A minibinder against an RNHCP domain-containing protein from Chloroflexota

The binder covered a patch of target strands and the loops beside them, one loop richly acidic. The target was an RNHCP domain-containing protein from Chloroflexota, possibly a single domain of it. All structures and effects on binding were computed, not measured.

Target sequence: MDFLRRLFGGAPAGGSADGAIHLYVRCSRCGSPVHVRVDPRNDLVPEYGDDDIAAEYVLHKEIMDSKCFRIMRAELRYDRARRETSRSLEGGEFITREEFDQLRSA

Starting binder: SEAAIQYAIYQGNRAMYQMLLAGARANARELRRLQAAGAPRAEIREVIALIRRNQRLIREYNQLIREYEAQ

Computed backbone of the complex, before any changes:
């Protein structure tokens, strides 16, 4: 876990200067944008295959739409090098930080 | 009614899913604590087994939730 903190806190783009994962989403029903900050140290769960070495890390996050109160369910996966390998969202779509800022100010 | 029964089952499956996610995070914290303390390999393997069991259950309940939401 300290590796993820150093990786996110030192170099990566996309708002990871504070060592957090930042998710920007919008609800598929009403289009409301939502920003979620996730601490990888607390919320990433190792996933094991046949041996006792983590094959990947998984983040499960429920995100409530503040306007229509629907729950979106995010799933993100990271490899052993703590690089994101996949993301999916039920009930909404991932958007960029720039799109989030535009939708929020409109 | 049949719709009310199916919604109650769905609500129960969501509650179980939430509990499993919280348990998974707790097991991950315990694993980190044991590894930092240099705990015996047998204790570490026991927590890994709990994580594996939780992950299978999380997948199963996630599937049940998705099936309801897709109808």
């Amino acid at each position: 876990m300290d590796f993820l903190r150093r990786l996110f806190g030192g170099a990566p783009a996309g708002g990871s200067a504070d060592g957090a994962i930042h998710l920007y989403v919008r609800c598929s029903r009403c289009g409301s944008p939502v920003h979620v900050r996730v601490d990888p140290r607390n919320d990433l769960v190792p996933e094991y295959g046949d041996d006792d070495i983590a094959a990947e890390y998984v983040l499960h996050k429920e995100i409530m739409d503040s306007k229509c109160f629907r729950i979106m369910r995010a799933e993100l996966r990271y490899d052993r090098a703590r690089r994101e390998t996949s993301r999916s969202l039920e009930g909404g779509e991932f958007i960029t930080r720039e799109e989030f800022d535009q939708l929020r100010s409109a | 009614s049949e719709a009310a029964i199916q919604y109650a089952i769905y609500q129960g499956n969501r509650a179980m899913y939430q509990m499993l996610l919280a348990g998974a995070r707790a097991n991950a914290r315990e694993l980190r604590r044991l590894q930092a303390a240099g705990a015996p390999r047998a204790e570490i393997r026991e927590v890994i087994a709990l994580i594996r069991r939780n992950q299978r259950l999380i997948r199963e309940y996630n599937q049940l939730i998705r099936e309801y939401e897709a109808q």

Two binder helices formed the interface. The first ran from target E62 and H60 across V45 to D43 and R41. The second met target P46, Y48 and the loop from G49 to D52, then continued to R73 and E90. Each mutant was made from, and compared with, the best design so far.

1. The R32->K mutant was predicted to bind about as well as the starting design. Lysine kept the hydrogen bond that arginine had made from the first helix to the backbone of target R41, so either long donor apparently served. R32 stayed.

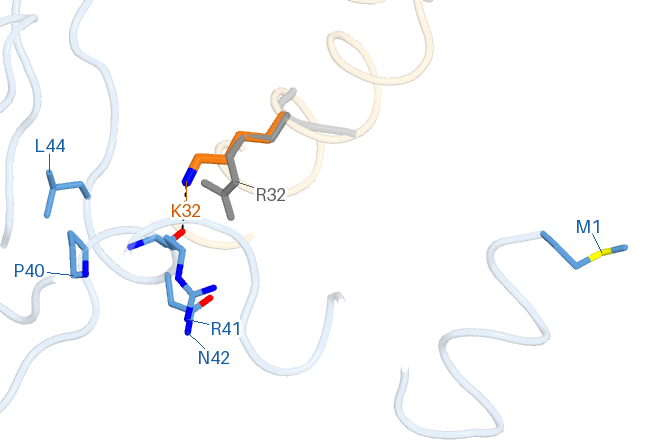
R32->K near target R41 and N42, with the old side chain gray, the new one orange and target residues blue. The close-ups each come from a single predicted structure, whose polar contacts are dashed; a bond that most other predictions lack is treated as absent in the text.

2. Modeling suggested that, upon R52->H, the binder lost a great deal of affinity. From the second helix, arginine had rested against target Y48, hydrogen-bonded to the backbone of G49 and D51, and paired with D52. The mutant could not be placed reliably on the target, leaving the histidine's contacts uncertain, and it was dropped.

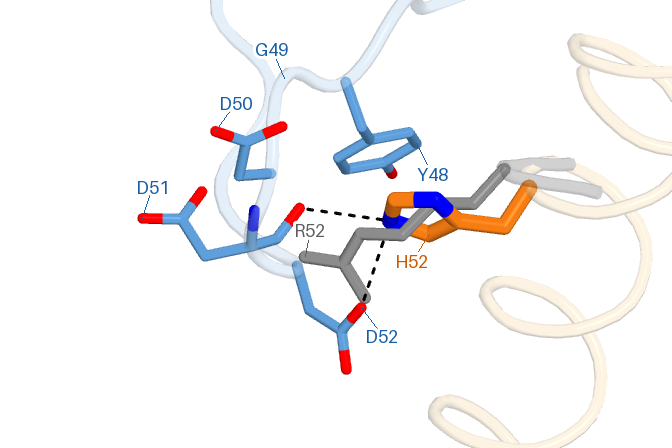
R52->H beside the target loop from Y48 to D52.

3. For predicted binding, Y17->W was beneficial. In the first helix, tyrosine had hydrogen-bonded to target H60, whereas tryptophan lay against H60, E62 and R73. Covering these strand residues with a broader ring probably outweighed the lost bond, even though binder E69 now sat near the like-charged target E90. W17 was carried forward.

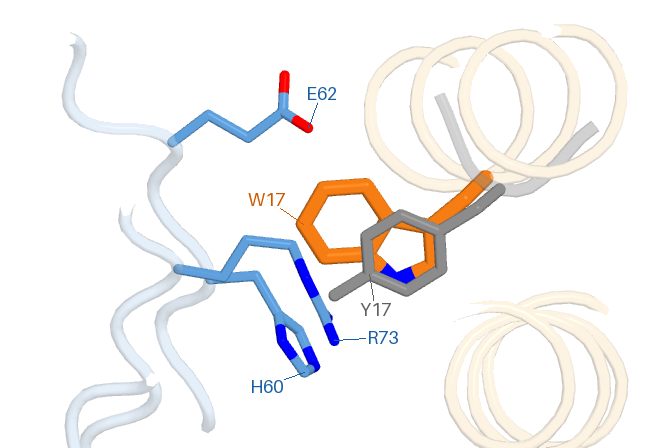
Y17->W with target H60, E62 and R73.

4. The R25->Q mutant bound, by computation, about as well as the best design so far. Glutamine still touched target D43 but gave up arginine's salt bridge to it and the hydrogen bond to the H60 backbone. Binder R29 picked up contacts with target N42, which may have compensated. R25 was retained.

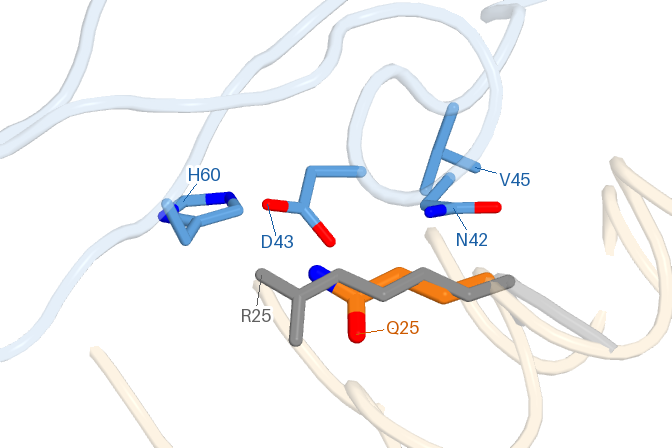
R25->Q among target N42, D43, V45 and H60.

5. With R52->H, now alongside W17, the modeled affinity fell sharply. Histidine kept the contact with target Y48 and the bond to the G49 backbone, but lost the D51 backbone bond and the D52 salt bridge. Shorter and mostly uncharged, it seemed a poor match for the acidic loop, and R52 remained.

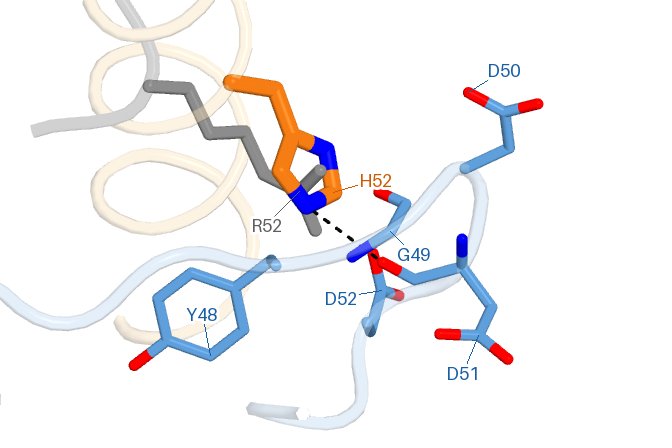
R52->H with target Y48, G49, D51 and D52.

6. As far as predicted binding went, R52->Y was strongly detrimental. Tyrosine leaned on target Y48 but made none of arginine's polar contacts with the loop, and binder I58 came away from target H60. Aromatic packing apparently could not stand in for charge and hydrogen bonding, and the mutant was set aside.

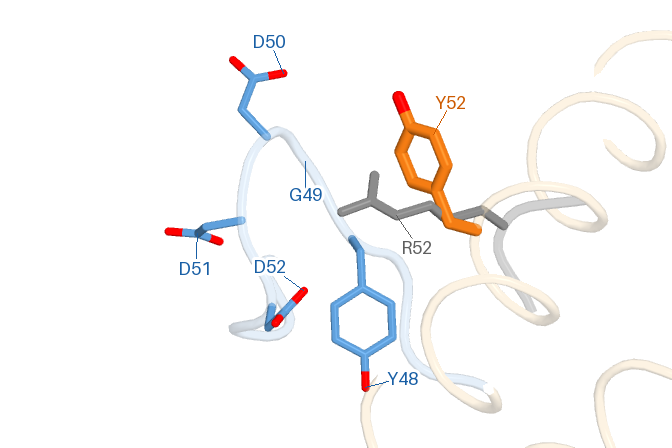
R52->Y beside target residues Y48 to D52.

7. The I65->E mutant was expected to bind far worse. Isoleucine, late in the second helix, had rested on target R73. Glutamate kept that contact and added a salt bridge, but also came close to target E62. Repulsion, and the cost of taking a carboxylate out of water, may have outweighed the new pairing. I65 stayed.

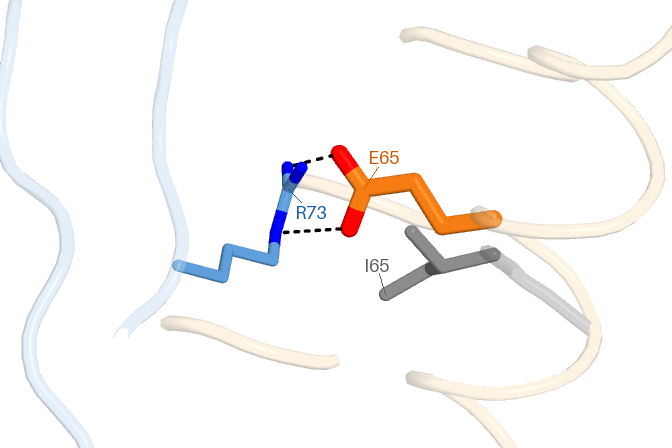
I65->E next to target R73.

8. Modeling suggested that, upon L31->V, the binder gained affinity. Both side chains only grazed target Y48, so their own contacts did not explain the result. Elsewhere, binder A28 met target P46 and binder R25 bonded to the target D43 backbone, while some other packing was lost. The smaller residue may have let the first helix settle differently. V31 joined W17 in the best design so far.

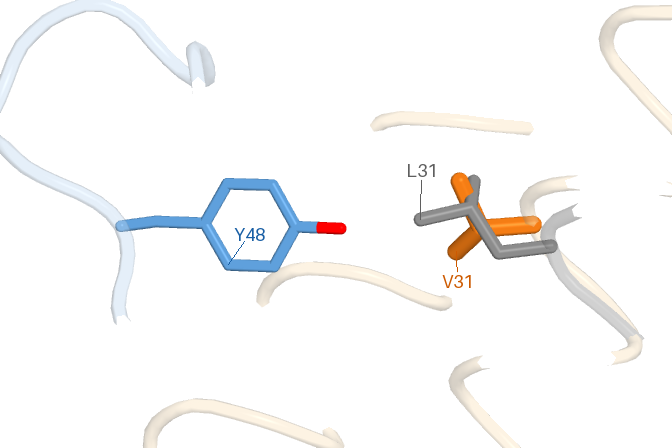
L31->V near target Y48.

9. In terms of computed binding, R52->K was detrimental. Lysine preserved the salt bridge with target D52 and touched Y48, but lost the hydrogen bond to the G49 backbone. Charge alone seemed insufficient here, probably because arginine's branched tip can engage backbone and carboxylate together. R52 was kept.

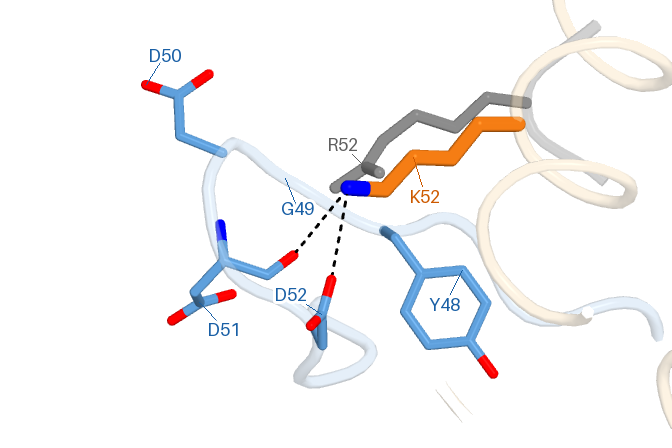
R52->K with the target loop from Y48 to D52.

10. The R53->E mutant was predicted to bind about the same. Although adjacent to binder R52, neither residue made a lasting contact with the target, which probably explained why a charge reversal mattered so little. The replacement was not carried forward.

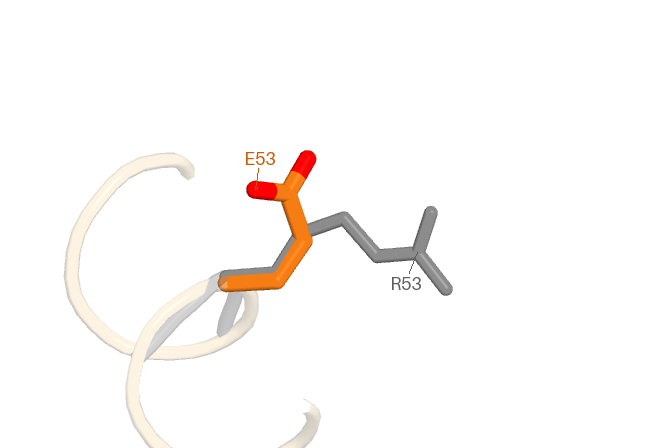
R53->E, with no target residue close enough to be drawn.

11. Upon R25->E, the binder lost affinity in the models. Arginine had paired with target D43 and hydrogen-bonded to the backbone of D43 and H60. Glutamate lost these contacts and set a negative charge beside D43. Since neutral glutamine had been tolerated earlier, repulsion seemed a likelier cause than the missing salt bridge. R25 stayed.

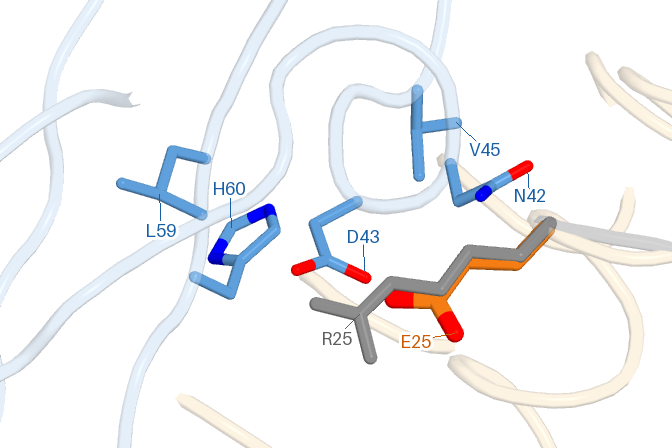
R25->E among target N42, D43, V45, L59 and H60.

12. For predicted binding, W17->E was unfavorable. Tryptophan's packing against target H60 and E62 gave way to a salt bridge with R73 and a like charge near E62, and binder Q18 lost its hydrogen bond to E62. As at position 65, an acid that reached R73 apparently paid for approaching E62. W17 was retained.

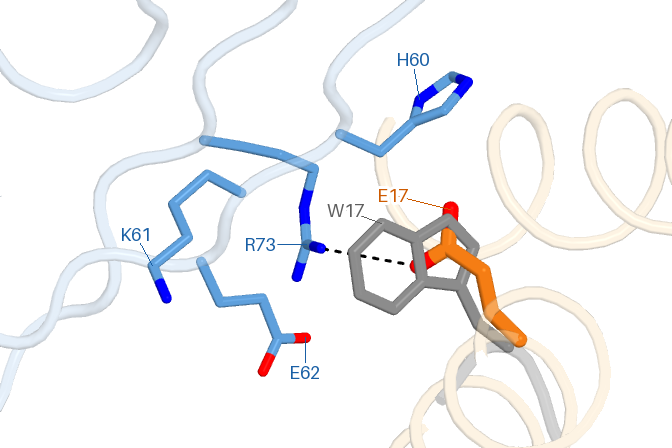
W17->E with target H60, K61, E62 and R73.

13. The R66->F mutant had about the same computed affinity as the best design so far. Phenylalanine still lay against target E90 but could not form arginine's salt bridge. That pairing therefore seemed to add little, as is common for ion pairs exposed to water. R66 remained.

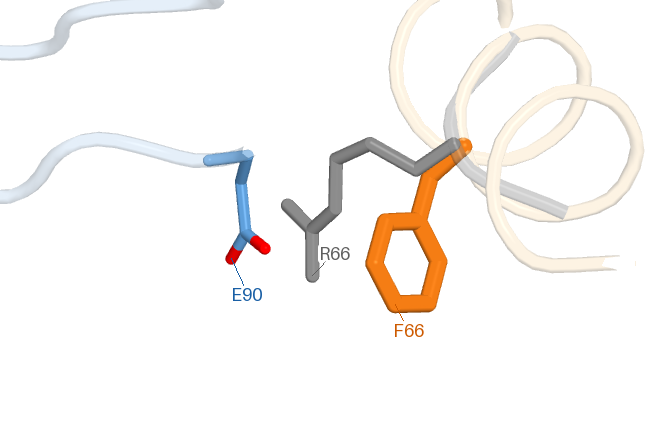
R66->F next to target E90.

14. Modeling indicated that, with Q55->N, the binder gained affinity. Asparagine, one methylene shorter, kept the hydrogen bond from the second helix to the backbone of target P46, while shedding glutamine's packing against V45 and E47. No new contact accounted for the gain, though a less flexible side chain may have made the same bond at lower cost. N55 was carried forward.

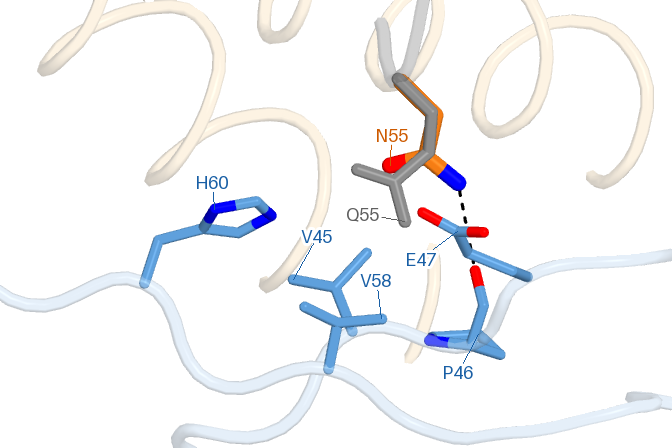
Q55->N beside target V45, P46 and E47.

15. As for predicted binding, A24->W was strongly detrimental. Alanine had sat against target V45, and tryptophan reached V58 and H60 as well. However, binder A28 moved from target P46 to V45, and binder R25 lost its bond to the target D43 backbone. The bulky ring probably disturbed the seating of the first helix. A24 stayed.

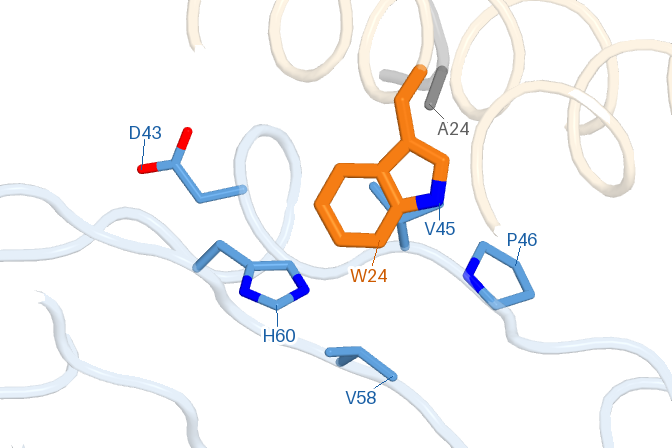
A24->W among target D43, V45, P46, V58 and H60.

16. The V31->W mutant was predicted to bind far worse. Where valine had only brushed target Y48, tryptophan pressed against P46, Y48 and Y57 and hydrogen-bonded to Y48, while binder R25 again lost its bond to the target D43 backbone. Together with valine's advantage over leucine, this suggested that bulk here hindered the overall fit despite the added contacts. V31 was kept.

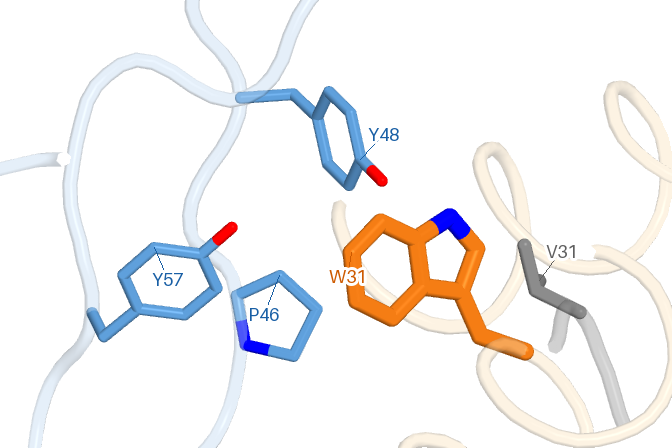
V31->W with target P46, Y48 and Y57.

The best design overall carried Y17->W/L31->V/Q55->N. Its predicted binding was far better than that of the starting design, and its interface was modeled with confidence.

Final binder: SEAAIQYAIYQGNRAMWQMLLAGARANAREVRRLQAAGAPRAEIREVIALIRRNNRLIREYNQLIREYEAQ

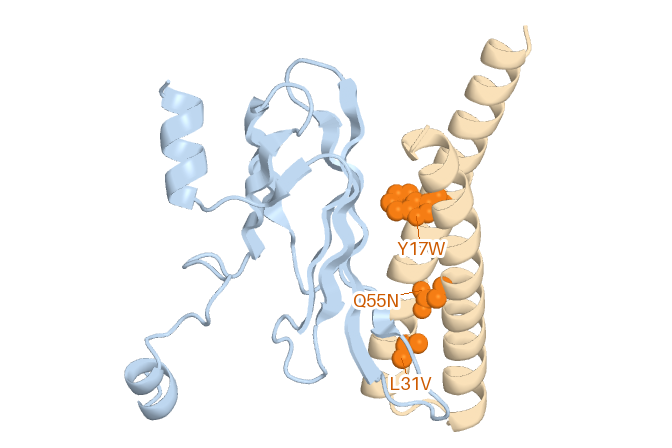
The whole final complex, with the target pale blue, the binder pale orange and the side chains of Y17->W/L31->V/Q55->N as orange spheres.

Taken together, the predictions favored arginine at binder position 52, engaging both the backbone and D52 of the target's acidic loop; lysine fell short, and histidine and tyrosine fell far short. Over target H60, E62 and R73, they favored a broad aromatic at 17 and hydrophobic isoleucine at 65. Around target V45, P46 and Y48, they preferred compact side chains: alanine at 24, valine at 31 and a hydrogen-bonding asparagine at 55. Binder L21, I48, I51 and I58 supplied further packing, and R14, Q18, R45 and E69 polar contacts, but none of these was varied.

The models tolerated glutamine at 25, lysine at 32, glutamate at 53 and phenylalanine at 66. They argued against acids at 17 and 65, near target E62, or at 25, near target D43, and against tryptophan at 24 or 31, even where such replacements brought a new salt bridge or wider contact.